Nanobody designs against a bacterial RelE/ParE family toxin

The target is a type II toxin-antitoxin system RelE/ParE family toxin: MYEIKIKPSALKEFKKLSDDIKGQIRSKVEQLREEPRHSGVSKLTGRNDVYRMRAGIYGVLFQVDDDEHIVRILSVRKRNKAYK

The starting nanobody, numbered sequentially along the chain: QVQLVESGGRLVQTGGSLRLSCAASGDTLDNADIGWFRQAPGKEREFVAAIQWFFKFPYYADSVAGRFTISRDNAKNTVALQMNSLKPEDTAIYYCAAAGEGSTLYRPDYWGQGTQVTVSS

Computed backbone of the complex, before any changes:
């Protein structure tokens, strides 16, 4: 099972979120413990072992370190899309 | 600095239950993941269980999964290990351990003194 770590800047972003959004993100992050590269995850082009996933309107960026068996949460941000 | 003090180790019979407690203190505790390792006589120290500070995800060694439950009480600054269905092979010194920002649950920075758990047949 992968150990989940969170970069300090990502932790600051996460702490500003409502409890409902925190719960949604936590639930998605929990899936990474078993399989960080599951079908709901997209690899970022041009960056080694960096991936993203969605948690509602938020994007979660993370890095996978297979040697240490760690997933590092790099950022938690609203997905920047054109206004509806 | 993180300081760790284990308690609750004692003699119990096979099939019994025991609850270990780790009291943690120090100025970096809020960001520390805390866990338990054990060392049986003549064996290397091995990972037992850990709980993350932030997401509170629990992690268990395969040998204890389903029998042991780790929990964290941030109000009391304690981490508990509930050990059920104990077996003689669970006999060991149990160490509380803490992993700071630069380490992992499997290679913690700080160690307690240990508490002896003995499971008799």

Every structure and outcome here is a computational prediction, with no affinity measurements behind it.

1. The first design makes two swaps in the binder's CDR3, Glu101→Phe and Thr104→Ile. Glu101 only grazes the target's Lys5 and Pro8, while Thr104 rests against its Ile70. The pair is predicted to be neutral, so the starting sequence remains the running best. Phe101 finds little to touch, and Ile104 gives up the Ile70 contact for a backbone hydrogen bond to the target's Glu3. Nearby polar contacts are reshuffled, and the gains and losses may simply cancel.

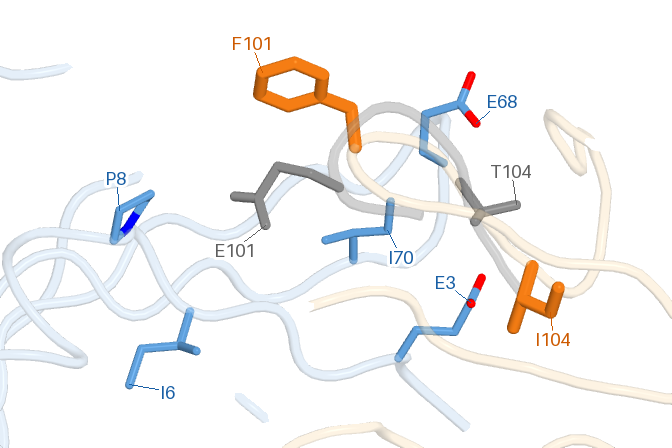
Glu101→Phe and Thr104→Ile near the target's Glu3, Pro8 and Ile70, with old side chains gray, new ones orange and target residues blue. Only one of the repeated predictions is pictured each time, with dashes for its possible hydrogen bonds; a bond that most other predictions lack is treated as absent in the text.

2. Next come Phe54→Trp in CDR2 and Ser103→Tyr in CDR3. Phe54 sits against the target's hydrophobic Ile6, Leu11 and Phe14, and Ser103 makes a backbone hydrogen bond to its Lys5. The design underperforms badly in silico and is dropped. No reliable binding mode emerges. Tryptophan may be too large for that patch, though the two swaps cannot be separated here.

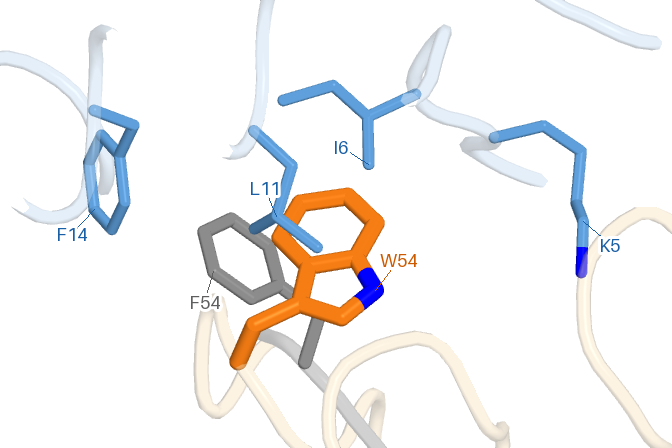
Phe54→Trp beside the target's Ile6, Leu11 and Phe14.

3. This design pairs Tyr59→Arg with Ser103→Asn, again changing the residue that bonds to the target's Lys5. Tyr59, in CDR2, contacts the target's Met1, Glu3 and Arg33, and hydrogen bonds to Arg33 and the backbone of Tyr2 and Ile4. The swaps are predicted to be strongly deleterious and are not kept. The complex cannot be modelled with confidence. Arginine plausibly fails to reproduce the ring's contacts, and it would bring positive charge near the target's Arg33.

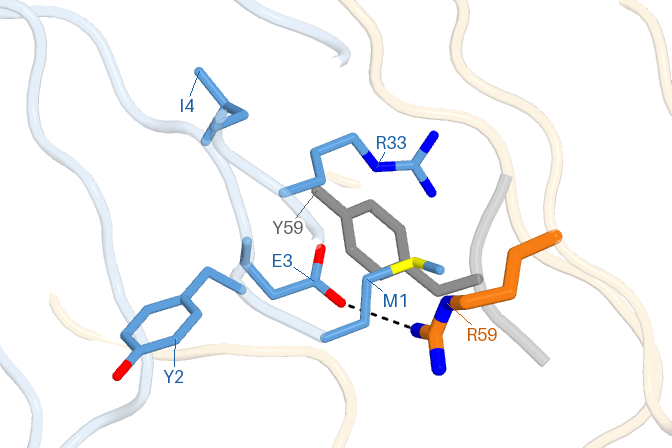
Tyr59→Arg with the target's Met1, Tyr2, Glu3, Ile4 and Arg33.

4. Three swaps come together: Trp53→Asp, Phe55→Tyr and Thr104→Phe. Trp53 just brushes the target's Leu11, and Thr104 meets its Ile70. Phe55 lies against the target's Ile4, Phe14, Arg26 and Val29, with a backbone hydrogen bond to Arg26. The set is predicted to weaken binding sharply and is discarded. With no dependable pose, the cause is uncertain, but a hydroxyl at 55 could be costly in such nonpolar surroundings.

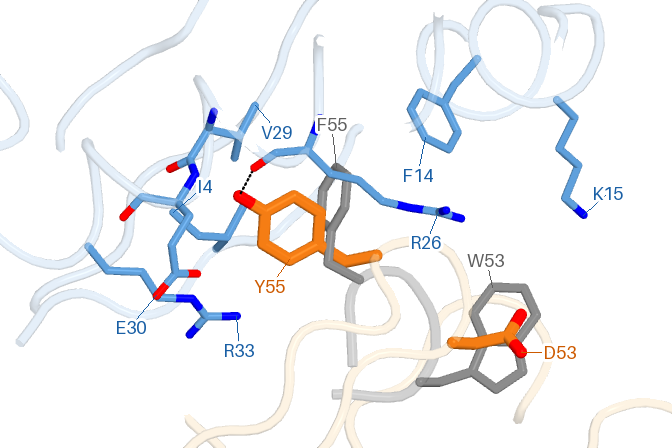
Phe55→Tyr and Trp53→Asp near the target's Ile4, Phe14, Arg26 and Val29.

5. Gln52→Tyr in CDR2 is combined with Ser103→Asn. Both original residues hydrogen bond to one target strand, Gln52 to the backbone of Ile4 and Ser103 to Lys5. In silico this underperforms the running best by a wide margin. The binder has no convincing placement. A ring at 52 might crowd the strand, although Asn103, shared with design 3, is also a suspect.

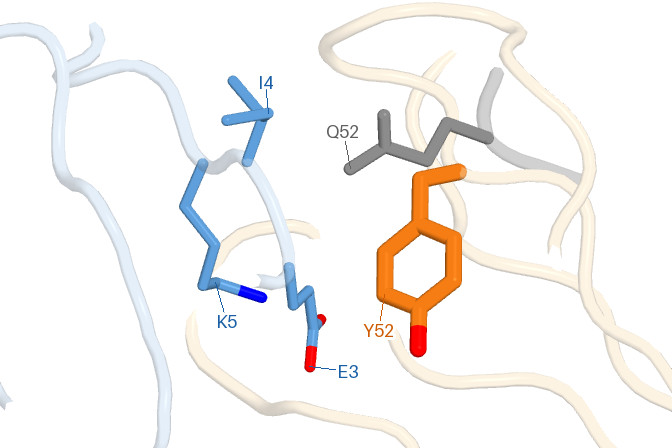
Gln52→Tyr, laid onto the earlier design's pose, beside the target's Glu3, Ile4 and Lys5.

6. Here the swaps are Gln52→Glu, at the residue that bonds to the target's Ile4 backbone, and Gly100→Tyr, at a CDR3 residue that skims its Lys5. A large weakening of binding is predicted, so neither is retained. No trustworthy complex results. Glutamate lacks glutamine's hydrogen bond donor and would put negative charge near the target's Glu3, while tyrosine may need more room than position 100 offers.

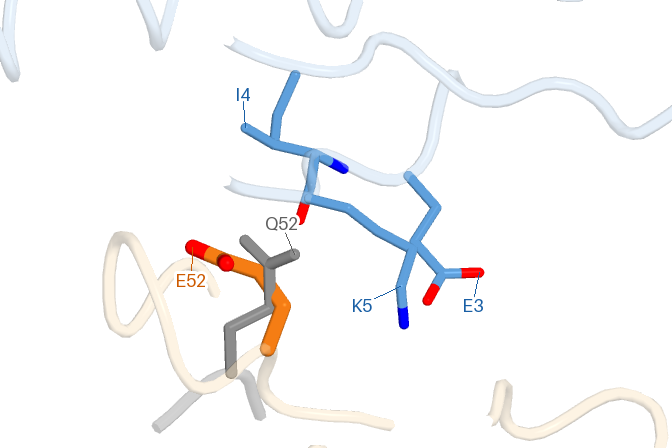
Gln52→Glu, overlaid on the earlier design's pose, with the target's Glu3, Ile4 and Lys5.

7. This design alters three CDR2 aromatics with Phe54→Trp, Phe55→Ser and Tyr59→Phe. The two phenylalanines cover the target's Ile4, Ile6, Leu11, Phe14 and Val29, and Tyr59 bonds to its backbone and Arg33. The combination is predicted to be highly deleterious and is set aside. Its binding mode is unresolved. Serine would leave much of the hydrophobic surface uncovered, and Phe59 has no hydroxyl to bond with, so several causes are possible.

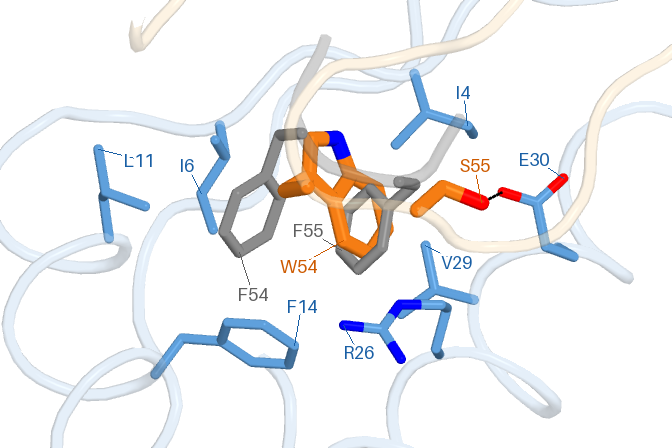
Phe54→Trp and Phe55→Ser against the target's Ile4, Ile6, Leu11, Phe14 and Val29.

8. Staying in CDR2, the swaps are Phe54→Val, Phe57→Arg and Pro58→Thr. Phe54 covers the target's Ile6, Leu11 and Phe14, Phe57 nestles among its Ile4, Arg26, Val29, Glu30 and Arg33, and the Pro58 backbone bonds to Arg33. The design heavily underperforms in silico and goes no further. No pose is credible. One likely problem is Arg57, which replaces a well-surrounded ring with a positive charge near two target arginines.

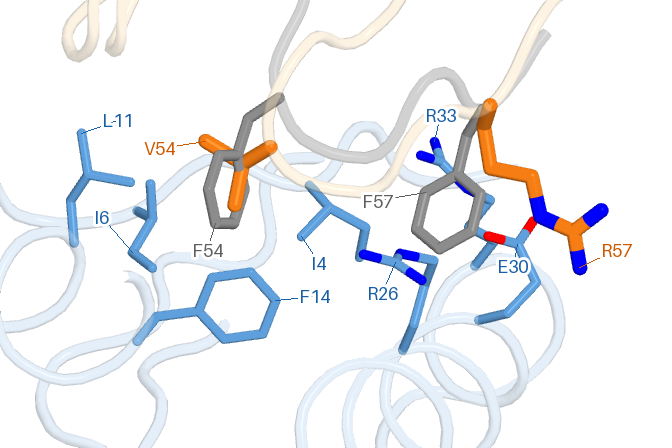
Phe57→Arg and Phe54→Val near the target's Ile4, Leu11, Phe14, Arg26 and Arg33.

9. Gln52→Ile and Phe54→Tyr change the residue bonded to the target's Ile4 backbone and the ring on its Ile6, Leu11 and Phe14. Together they are predicted to weaken binding greatly, and the running best is unchanged. The docking is too uncertain to read. A branched side chain may fit poorly at 52, or tyrosine may be too long and polar at 54.

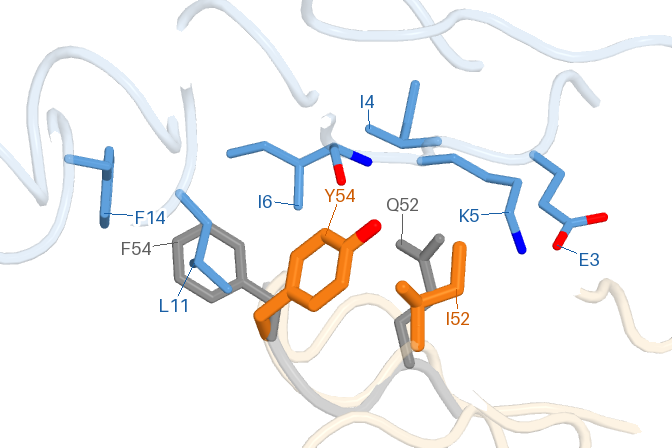
Phe54→Tyr and Gln52→Ile, placed on the earlier design's pose, with the target's Ile4, Ile6, Leu11 and Phe14.

10. In CDR3, Ser103→Pro and Thr104→Arg replace the residues that meet the target's Lys5 and Ile70, respectively. The predicted effect is severely deleterious, and both are left behind. The model settles on no clear arrangement. Proline restricts the backbone and removes its NH, which could disturb the loop's bonding to the target strand, and arginine may suit the Ile70 neighborhood poorly.

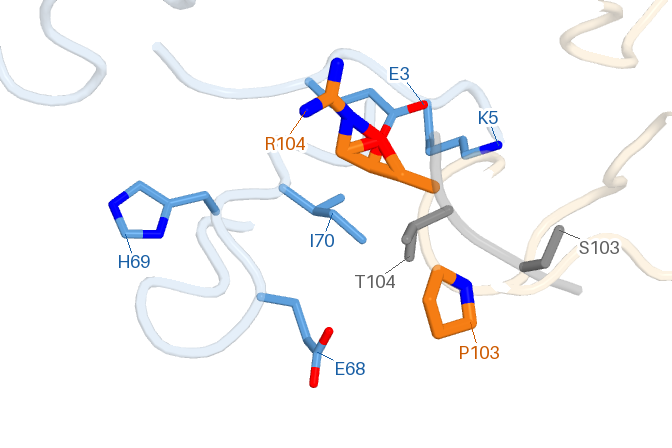
Thr104→Arg and Ser103→Pro near the target's Glu3, Lys5, Glu68 and Ile70.

11. Back in CDR2, the swaps are Lys56→Gly and Pro58→Ala. Lys56 makes only glancing contact with the target's Arg26, and Pro58 has the backbone bond to its Arg33. This design outperforms the starting sequence in silico and becomes the running best. Both positions keep the same contacts, so these do not explain the gain. The loop may be more relaxed, or losing a positive charge near the target's Arg26 may help.

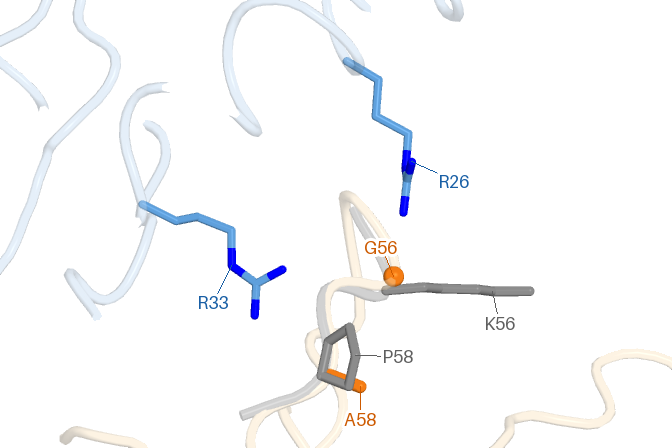
Pro58→Ala and Lys56→Gly with the target's Arg26 and Arg33.

12. On that background come Tyr59→Leu and Arg107→Tyr. Tyr59 now touches the target's Met1, Glu3 and Arg33 and bonds to its Tyr2 backbone, while Arg107 in CDR3 forms a salt bridge with its Glu68. The pair is predicted to weaken binding drastically and is not adopted. No well-defined complex is found. Leucine cannot make the side-chain hydrogen bond and tyrosine cannot make the salt bridge, so either loss could matter.

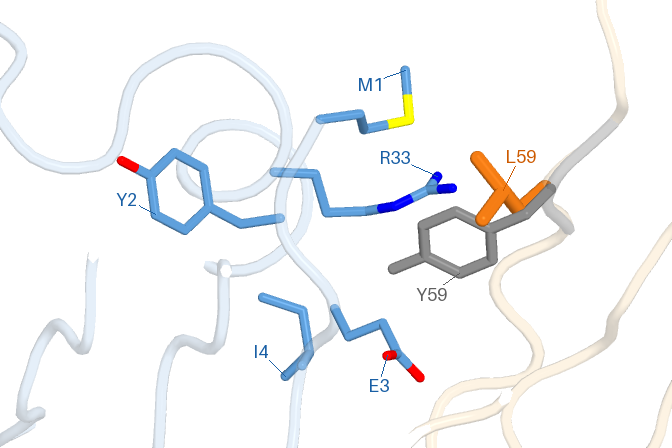
Tyr59→Leu beside the target's Met1, Tyr2, Glu3 and Arg33.

13. Asp33→Thr in CDR1 is paired with Phe54→Val. The binder's Asp33 lies close to the like-charged Glu3 of the target, and Phe54 covers the target's Ile6, Leu11 and Phe14. The swaps are predicted to be beneficial, and both join the running best. Thr33 lightly touches Glu3, and Val54 still meets Leu11 and Phe14. Elsewhere, the binder's Glu101 gains a backbone bond to the target's Arg72, and Tyr59 loses its bond to Tyr2. Relief of charge repulsion is a plausible reason, though it is not isolated. Valine is evidently tolerated at 54 here, which points toward the other swaps in design 8.

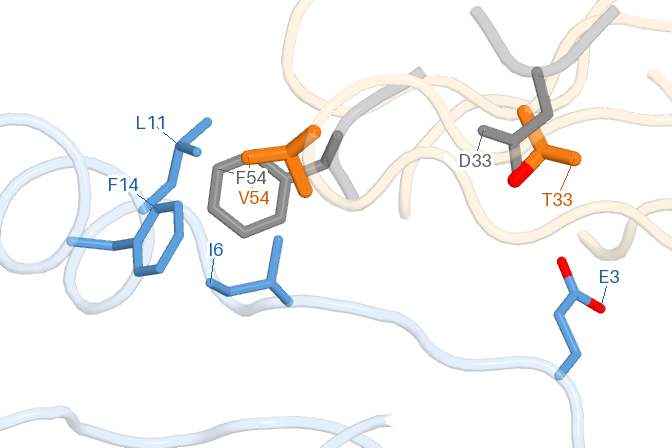
Phe54→Val and Asp33→Thr with the target's Glu3, Ile6, Leu11 and Phe14.

14. This design carries Gln52→Gly, Gly100→Thr and Ser103→Tyr. By now Gln52 only grazes the target's Ile4 and Ile6, while Gly100 and Ser103 each make a backbone bond to its Lys5. The trio is predicted to strengthen binding and becomes the running best. Gly52 has no persistent target contact, Thr100 only brushes Lys5, and Tyr103 keeps its backbone bond. The binder's Thr33 gains a hydrogen bond to the target's Glu3, and Val54 reaches its Ile6, while the contacts from Phe55 to Ile6, Tyr59 to Met1 and Glu101 to Arg72 disappear. Removing the side chain at 52 may let its neighbors settle better, but no single swap can be credited. Tyr103 being acceptable here casts more suspicion on Trp54 in design 2.

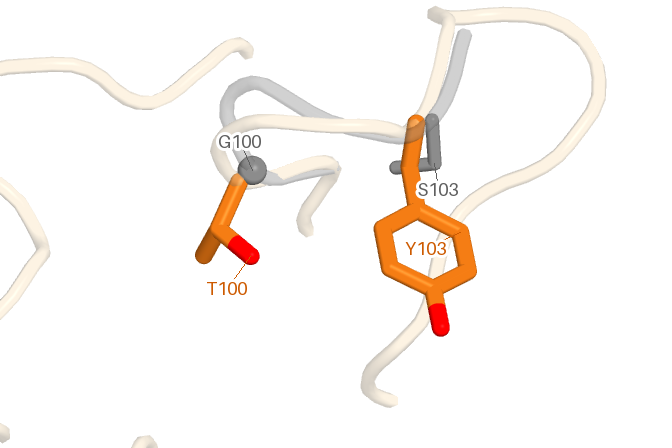
Close-up of the binder's Ser103→Tyr and Gly100→Thr, with no target residue near enough to be drawn.

15. Next are Tyr59→Thr and Thr100→Met. Tyr59 lies against the target's Glu3 and bonds to its Ile4 backbone, and Thr100 has slight contact with its Lys5. The design falls far short, underperforming the running best in silico, and is dropped. Thr59 bonds to the target's Arg33 instead, and Met100 makes a backbone bond to Lys5. The binder's Asp30 and Asn31 change partners, with Asp30 losing a salt bridge to the target's Lys15, and Glu101 leaves the target's Pro8. Threonine is probably too short to do tyrosine's job on the strand, though Met100 may contribute.

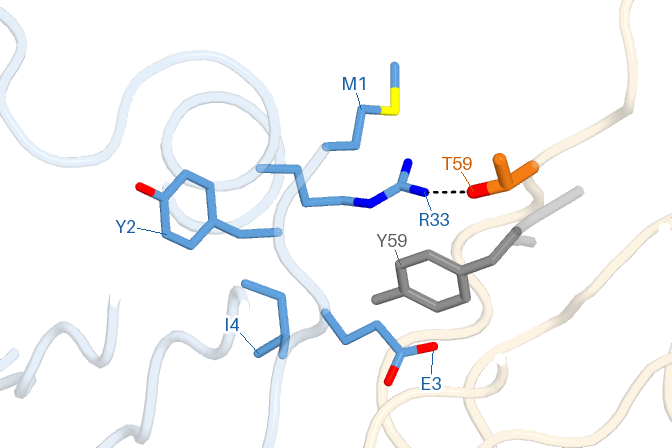
Tyr59→Thr with the target's Glu3, Ile4 and Arg33.

16. Asp30→Thr in CDR1 comes with Ala58→Pro, which restores the starting residue. Asp30 holds the salt bridge to the target's Lys15, and the Ala58 backbone bonds to its Arg33. The pair is predicted to be strongly deleterious and is not kept. The binder can no longer be placed reliably. Threonine cannot form the salt bridge, and proline, although workable in the starting design, may suit this version of the loop less well.

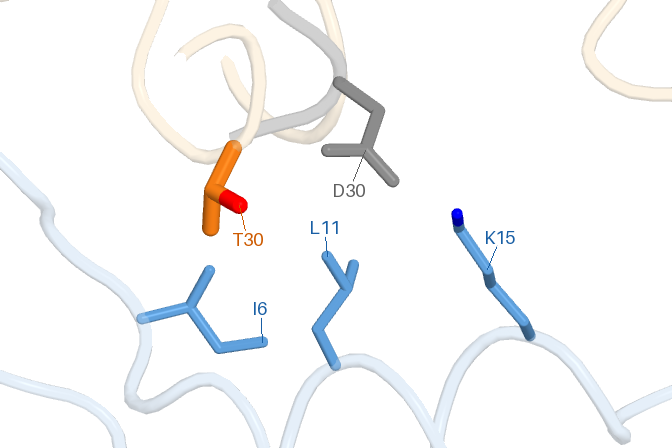
Asp30→Thr near the target's Ile6, Leu11 and Lys15.

The best design overall is design 14, which carries Asp33→Thr, Gln52→Gly, Phe54→Val, Lys56→Gly, Pro58→Ala, Gly100→Thr and Ser103→Tyr. It far outperforms the starting nanobody in silico, and its interface is predicted with confidence.

Its sequence: QVQLVESGGRLVQTGGSLRLSCAASGDTLDNATIGWFRQAPGKEREFVAAIGWVFGFAYYADSVAGRFTISRDNAKNTVALQMNSLKPEDTAIYYCAAATEGYTLYRPDYWGQGTQVTVSS

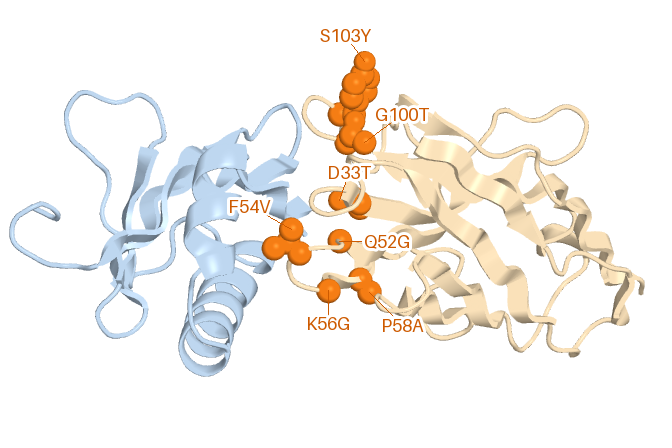
The whole final complex, with the target pale blue, the binder pale orange and side chains that differ from the start as orange spheres.

The predictions favor a binder that covers this target's hydrophobic patch with CDR2. Phe55 and Phe57 lie over the target's Ile4, Arg26 and Val29, and valine at 54 is enough for its Ile6, Leu11 and Phe14. The target's Glu3 to Ile6 strand takes hydrogen bonds from the binder's Asn31, Thr33 and Tyr59 and from the backbone at 103 and 105. Tyrosine looks especially worth keeping at 59, since every design that replaces it fares much worse.

Around that core, the predictions favor complementary charges, with the binder's Asp30 facing the target's Lys15 and Arg107 facing its Glu68. They also favor a neutral polar residue at 33, near the target's Glu3, and small residues at 52, 56 and 58. They disfavor rings larger than phenylalanine at 54, polar or charged replacements at 55 and 57, and proline at 103. Because every design combines swaps, each preference for a single position remains an inference.